# A minibinder against a SnoaL-like protein

The target, a SnoaL-like domain-containing protein from Actinomycetes: MSDTANRIAALEARLARLEDEHAIAQLVASYGPLVDAGEADRVADLWTEDGVYDVEEFHMASRADVAAMVRSDAHQGLIGTGCSHFLGPAHVTVDGDRAVAVCESVLLVRHNGRVLPARIGANHFELVRTPDGWRTTRRTTRGLDGSPETHALLARLGSA

The starting binder, 64 residues long: DDFDFDFDFDDFDFDDEFKDEKEDIMELLQEMKQKAKKSGENNPDYMFYYIIFMSFFRLFFRRR

In silico complex, binder last:
């Protein structure tokens, strides 16, 4: 005799995982529009309070640091001239209350009427479920330069 | 070390495939370097400008 309660629970678990994957994909997809629009607090809200954004030599150790980066003269100058932090589709892996997302990115900047590619990047996100939704605990971004380190970062499709 | 804007460009050639863009790219590189120096090494903007500078450099220059 099939247990209907067990089948319903299994379907609910599958749906919850799909909902989590979608929510994380939406979080990742929102970064480019928000950061390029200068929405400092909304960008920073994608991180936990002590979440890390590690961009090689540029290390942000908190949500507040992320907000400050968006408000900075450097970033405001960049978006004032025009740029696109274009993130590709994220591959998402959910494991309970933790998740990993991986995507590629291109930074395009405008200078003297031209659009120039400034950076091609690998992006690895570690995320946790919070009472207010999913949040990033660590984002690691590296310029794709053909090194084994950057290839390894892209290949970590489900691990920290 | 990894933060040195003053490394020797003589070891690198600008990629000839982008020769028509060279003047604009060189101007942007100089602008990022000057903004970084103006902000000072203790300002987080220094590292912001440094990342942009090195990212452009890696895309458009080749080791001689």

Binder helix 1 lay against the target's H111, N112 and R114. Helix 2 covered a broader surface, running from the target's helical residues M69, A74, H75 and L78, past E57 and F58, to the strand from L116 to I120.

Every structure and binding outcome here came from prediction, and none was measured. Each candidate carried swaps at binder positions and was compared with the template, the best design up to that point.

## The H111 edge and the E57–F58 patch

The first candidate changed E to S at position 27, in helix 1, and was predicted to bind the target better. The glutamate had rested against the target's H111 and hydrogen-bonded to N112, whereas serine hydrogen-bonded to both. The binder's L28 also gained a backbone hydrogen bond to H111, although its E21 lost a salt bridge to the target's R114, among other shifts. The short side chain may have let the helix settle closer. This became the template.

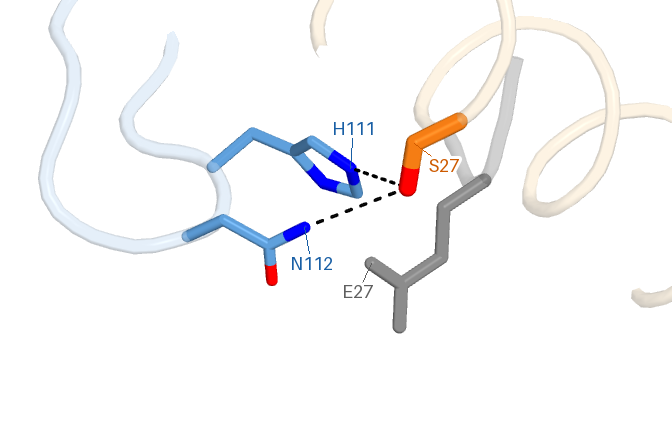
E to S at position 27 beside the target's H111 and N112, with the old side chain gray, the new one orange and target residues blue. Dashes in these pictures mark polar contacts in a single prediction; the text counts only contacts that most of the models share.

With M to E at position 47, in helix 2, the binder's predicted hold on the target was far weaker. Methionine had lain against the target's E57 and F58, and the variant could not be placed reliably. A carboxylate beside an acid and an aromatic ring was plausibly unfavorable in this background, so methionine stayed.

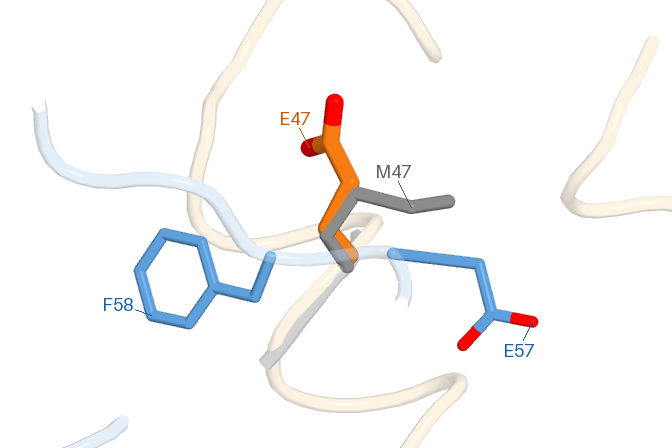
M to E at position 47, with the target's E57 and F58.

The next candidate combined F to M at position 3, D to E at 45 and Y to Q at 49. Its affinity was estimated to be far below the template's, and no dependable complex emerged. The binder's loop residue F3 had touched the target's E57, while D45 and Y49 had met the target's A74. Lengthening an acid already near the target's D73 may have hurt, as may losing the aromatic rings. None was kept.

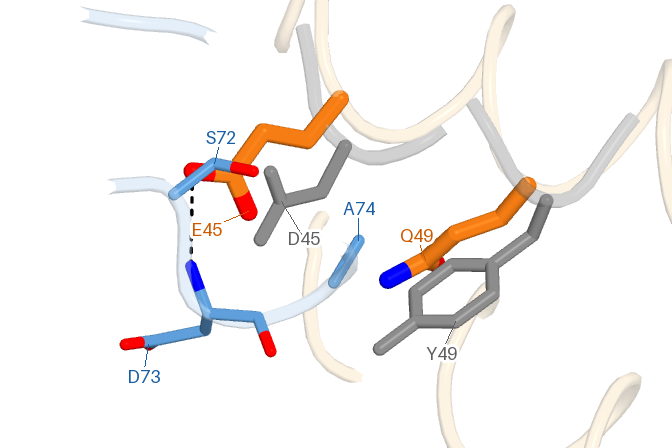
D to E at position 45 and Y to Q at 49, with the target's S72, D73 and A74.

## Along the target's strands

Once L to F at position 28, M to E at 47 and I to L at 52 were in the sequence, predicted affinity was about unchanged. Phenylalanine kept leucine's contacts with the target's H111 and L116 and also reached V109 and A118. E47 sat where methionine had, while L52 only grazed the target's L78 and L107, which isoleucine had pressed against. Since E47 alone had been so costly, the larger ring may have compensated, but that was never isolated. The template stood.

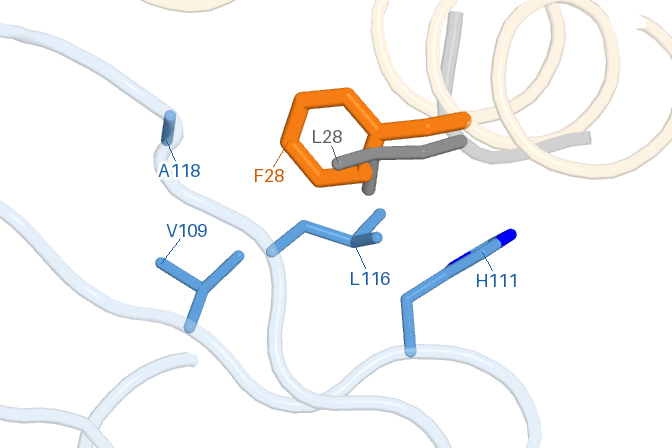
L to F at position 28, with the target's V109, H111, L116 and A118.

Carrying P to L at position 44, D to S at 45 and F to W at 56, the binder was predicted to be far weaker than the template. L44 reached the target's A68 and M69, but S45 barely met A74. Tryptophan hydrogen-bonded to the target's A118 backbone without reproducing phenylalanine's packing against L116, P117 and A118. The whole binder shifted, perhaps displaced by the bulkier side chains, and its F48 came off the target's F58. The candidate was dropped.

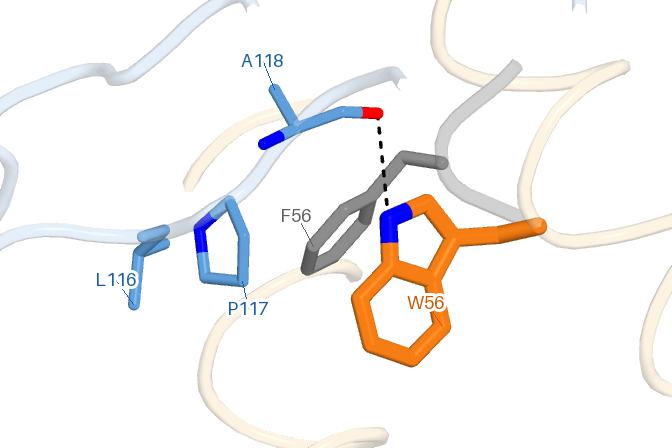
F to W at position 56, with the target's L116, P117 and A118.

In the variant with F to Y at position 3, L to I at 28 and S to R at 55, the modelled bond with the target was far weaker, and the binder's position uncertain. S55 had hydrogen-bonded to the target's R119, so arginine there risked repulsion. Isoleucine, branched close to the backbone, may also have fitted the target's H111 and L116 less well than leucine. These swaps were discarded.

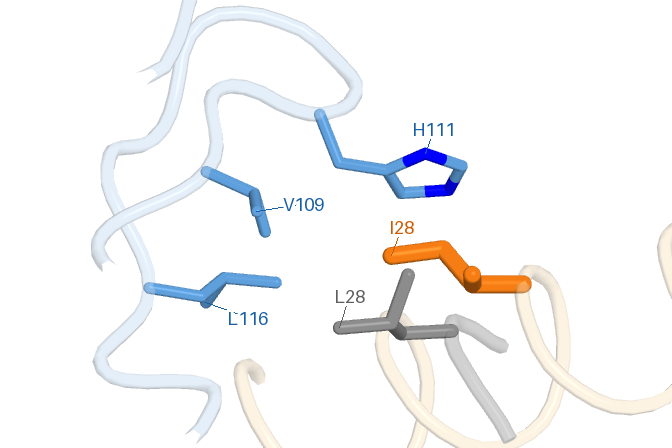
L to I at position 28, with the target's V109, H111 and L116.

The candidate with F to P at position 3, E to K at 31 and Y to A at 50 was predicted to bind far worse and found no trustworthy placement. The binder's F3 and Y50 had both leaned on the target's E57, and E31 had hydrogen-bonded to the target's H111. Removing the rings and reversing a charge could have disturbed both regions at once. The template was retained.

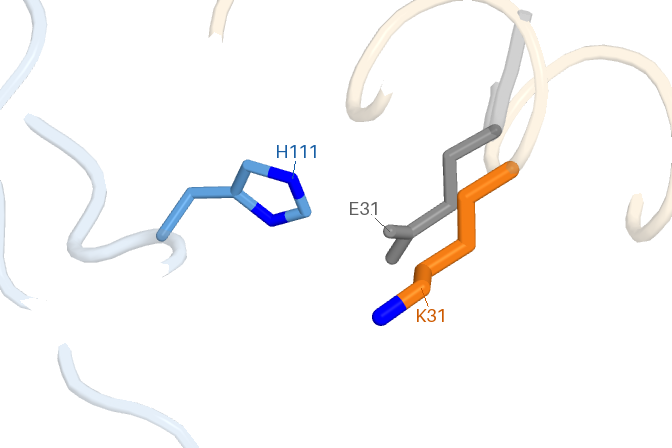
E to K at position 31, with the target's H111.

With L to P at position 28 alone, the computed hold on the target was far weaker, with no reliable binding arrangement. Leucine had supplied a backbone hydrogen bond to the target's H111 and nonpolar contact with H111 and L116. Proline lacks the amide hydrogen a helix needs, so it probably distorted this segment as well as shortening the side chain. Leucine remained.

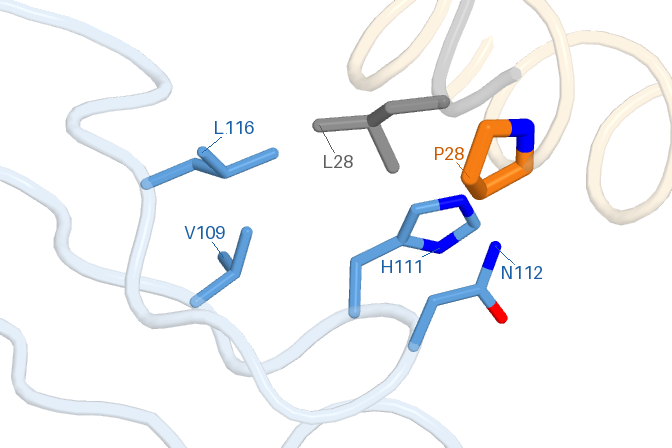
L to P at position 28, laid onto the earlier design's pose, with the target's V109, H111, N112 and L116.

## Helix 2 and the surface around F58

For P to A at position 44, affinity was estimated to be lower than the template's. Proline had only brushed the target's F58, and alanine made fuller contact, so the contacts did not explain the loss. Proline often suits the beginning of a helix and may have served that role here. It was kept.

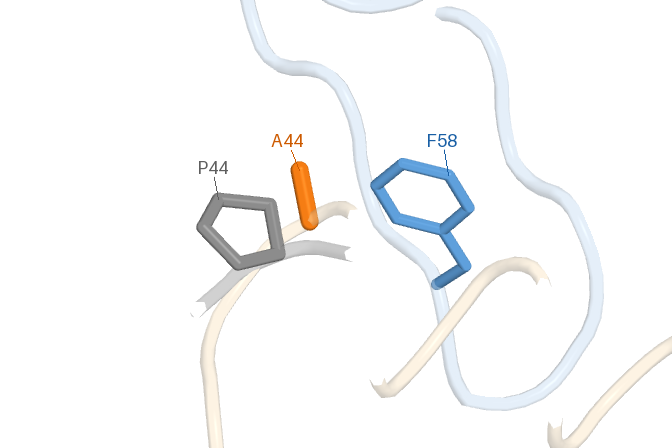
P to A at position 44, with the target's F58.

Once F to I at position 48, F to S at 56 and R to K at 58 were in place, predicted affinity was higher. Isoleucine kept the target's M69, A74 and H75 but gave up F58 and L78. Serine lost phenylalanine's packing, retained the backbone-to-backbone hydrogen bond with the target's A118 and added another to that backbone. Lysine surrendered a salt bridge to the target's E56 and lay loosely by D145.

Smaller side chains may have let the helices seat better, since the binder's L28 now reached the target's V109 and its D45 bonded to the D73 backbone. No single swap could be credited, and all three entered the template.

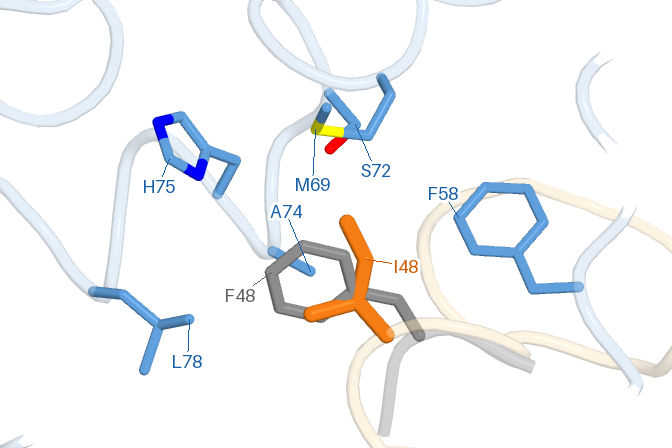
F to I at position 48, with the target's F58, M69, S72, A74, H75 and L78.

## Contacts across both helices

Carrying D to R at position 24, Y to L at 50 and F to L at 60, the binder was expected to be far weaker than the new template, and its placement was unresolved. D24 had formed a salt bridge with the target's R114, which arginine would turn into a meeting of like charges. That was a plausible cause, although the rings against the target's E57 and P117 were also removed. Nothing carried forward.

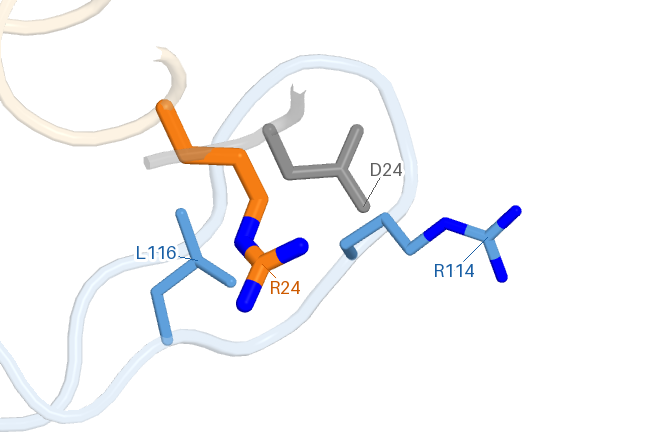
D to R at position 24, laid onto the earlier design's pose, with the target's R114 and L116.

With L to N at position 28, I to L at 51 and L to I at 59, the predicted bond was far weaker, and no convincing complex formed. Asparagine put a polar group where leucine had met the target's V109, H111 and L116. The other swaps altered side-chain branching at contacts with the target's V55, E56 and R119, and with A118 to I120, respectively. Polarity or shape could have been responsible, and the template stayed.

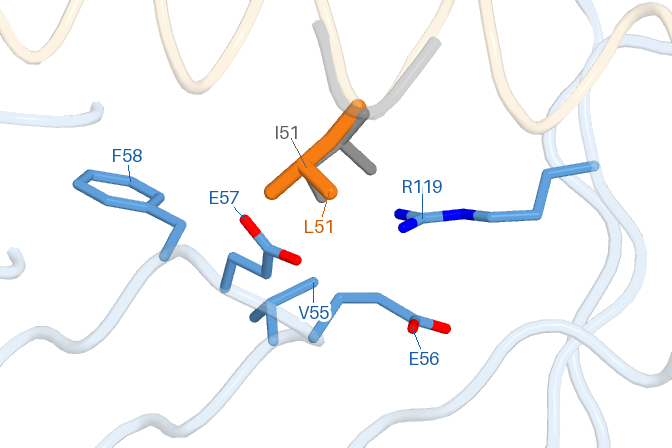
I to L at position 51, with the target's V55, E56, E57, F58 and R119.

The variant with L to D at position 28, S to V at 56 and K to E at 58 was predicted to bind far worse, without a dependable orientation. Aspartate brought charge to the nonpolar patch at the target's V109 and L116. Valine lacked serine's hydroxyl for bonding to the target's A118, and glutamate introduced an acid near the target's D145. Any might have contributed, and all were set aside.

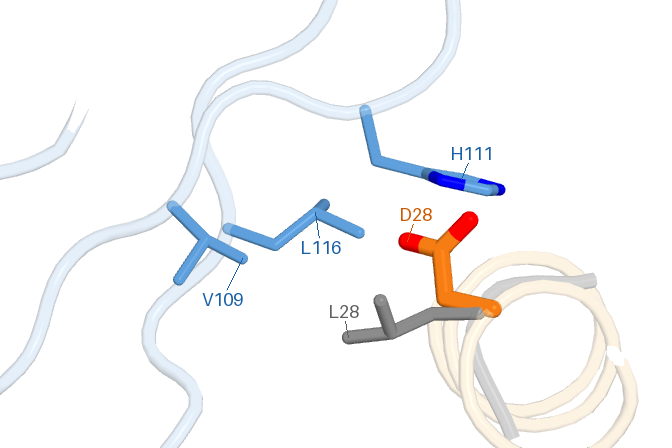
L to D at position 28, laid onto the earlier design's pose, with the target's V109, H111 and L116.

## The middle of helix 2

After M to W at position 47, I to P at 48 and Y to I at 50, the modelled hold was far weaker and the binder could not be located with confidence. Proline probably disrupted the helix where isoleucine had met the target's M69, A74 and H75. The flanking swaps also reshaped the surface facing the target's E57 and F58. The candidate was not adopted.

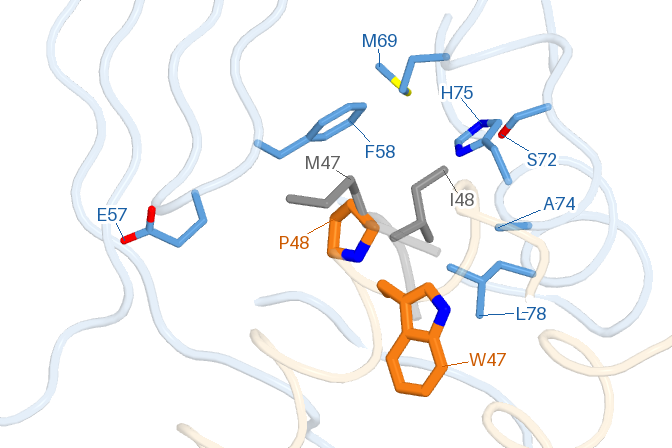
I to P at position 48 and M to W at 47, with the target's E57, F58, M69, A74, H75 and L78.

With Y to L at position 49, I to Y at 51 and K to E at 58, estimated affinity was far below the template's, and the complex was poorly defined. Tyrosine may have been too large for isoleucine's place against the target's V55, E56 and R119. The ring on the target's A74 was lost too, and an acid was again introduced near its D145. The template held.

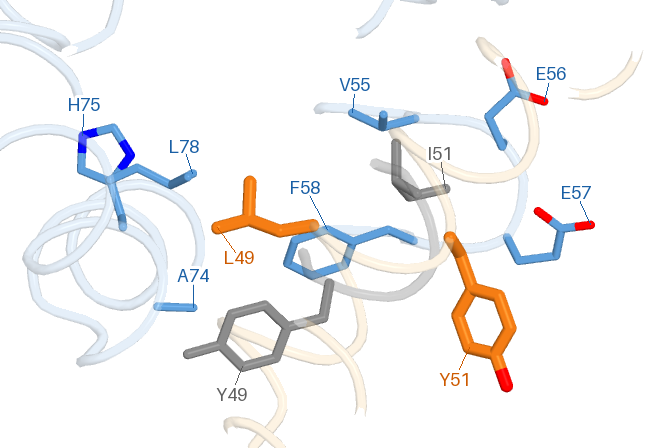
I to Y at position 51 and Y to L at 49, laid onto the earlier design's pose, with the target's V55, E57, F58 and A74.

Once I to L at position 52 was introduced by itself, predicted affinity was far lower. Isoleucine had nestled against the target's L78 and L107, but leucine turned to A118 instead. Leucine had also engaged that pair poorly in the earlier combination, which came out about level, so its shape seemed less suitable, at a cost that depended on the other residues. Isoleucine stayed.

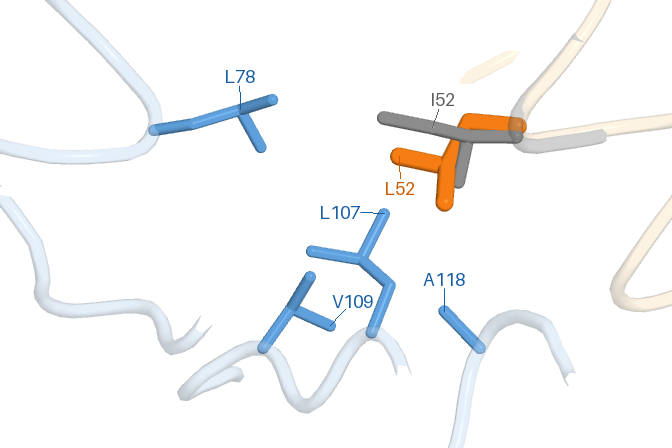
I to L at position 52, with the target's L78, L107, V109 and A118.

## The acidic rim and the R119 strand

Carrying D to S at position 10, D to S at 45 and Y to K at 50, the binder was predicted to be stronger than the template. Position 10, in a loop, had no steady target contact either way. S45 preserved the hydrogen bonds to the target's D73 and A74 backbone while removing a negative charge beside D73. K50 formed a salt bridge with the target's E57, where tyrosine had simply rested.

Better charge matching was a reasonable explanation, though the swaps were not separated and S45 had also appeared in a much weaker candidate. This became the template.

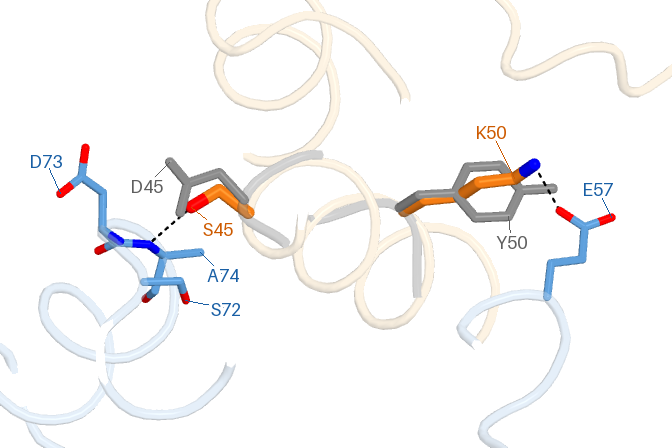
D to S at position 45 and Y to K at 50, with the target's E57, S72, D73 and A74.

With L to M at position 59, the computed bond was about as strong as the template's. Methionine kept leucine's contacts with the target's R119 and I120 and added A118, while the binder's K58 lost the template's salt bridge to the target's D145. The gain and loss may have offset each other, and leucine was retained.

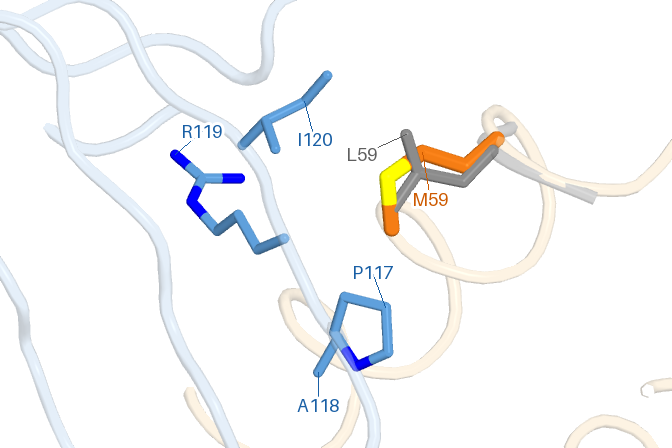
L to M at position 59, with the target's P117, A118, R119 and I120.

## What the target asks of a binder

The best design overall carried S10, S27, S45, I48, K50, S56 and K58. It was predicted to bind far better than the start, with a confidently modelled interface.

Its sequence: DDFDFDFDFSDFDFDDEFKDEKEDIMSLLQEMKQKAKKSGENNPSYMIYKIIFMSSFKLFFRRR

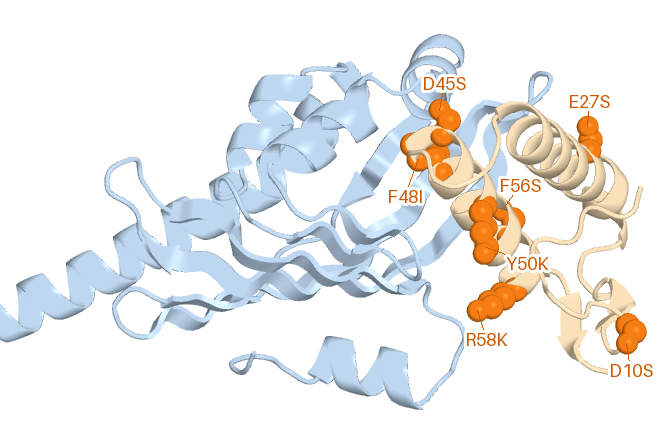
The whole final complex, with the target pale blue, the binder pale orange and side chains that differ from the start as orange spheres.

On helix 1, the predictions favored serine at position 27 for the target's H111 and N112, and leucine at 28 for its V109, H111 and L116, with phenylalanine tolerated in one combination. Acids at 24 and 31 paired with the target's R114 and H111.

On helix 2, they favored a nonpolar center of M47, I48, I51 and I52, with the last fitted to the target's L78 and L107. P44 was preferred to alanine, and position 59 accepted leucine or methionine. Around this center, serines at 45, 55 and 56 offered hydrogen bonds, and lysines at 50 and 58 matched the target's E57 and D145.

The clearest things to avoid, each tested alone, were proline at 28 and, unless perhaps compensated elsewhere, glutamate at 47 or leucine at 52. Combined swaps argued more tentatively against polar residues at 28, proline at 48, bulky rings at 51 and 56, and charges that repeat those of the target's R114, R119, D73 or D145.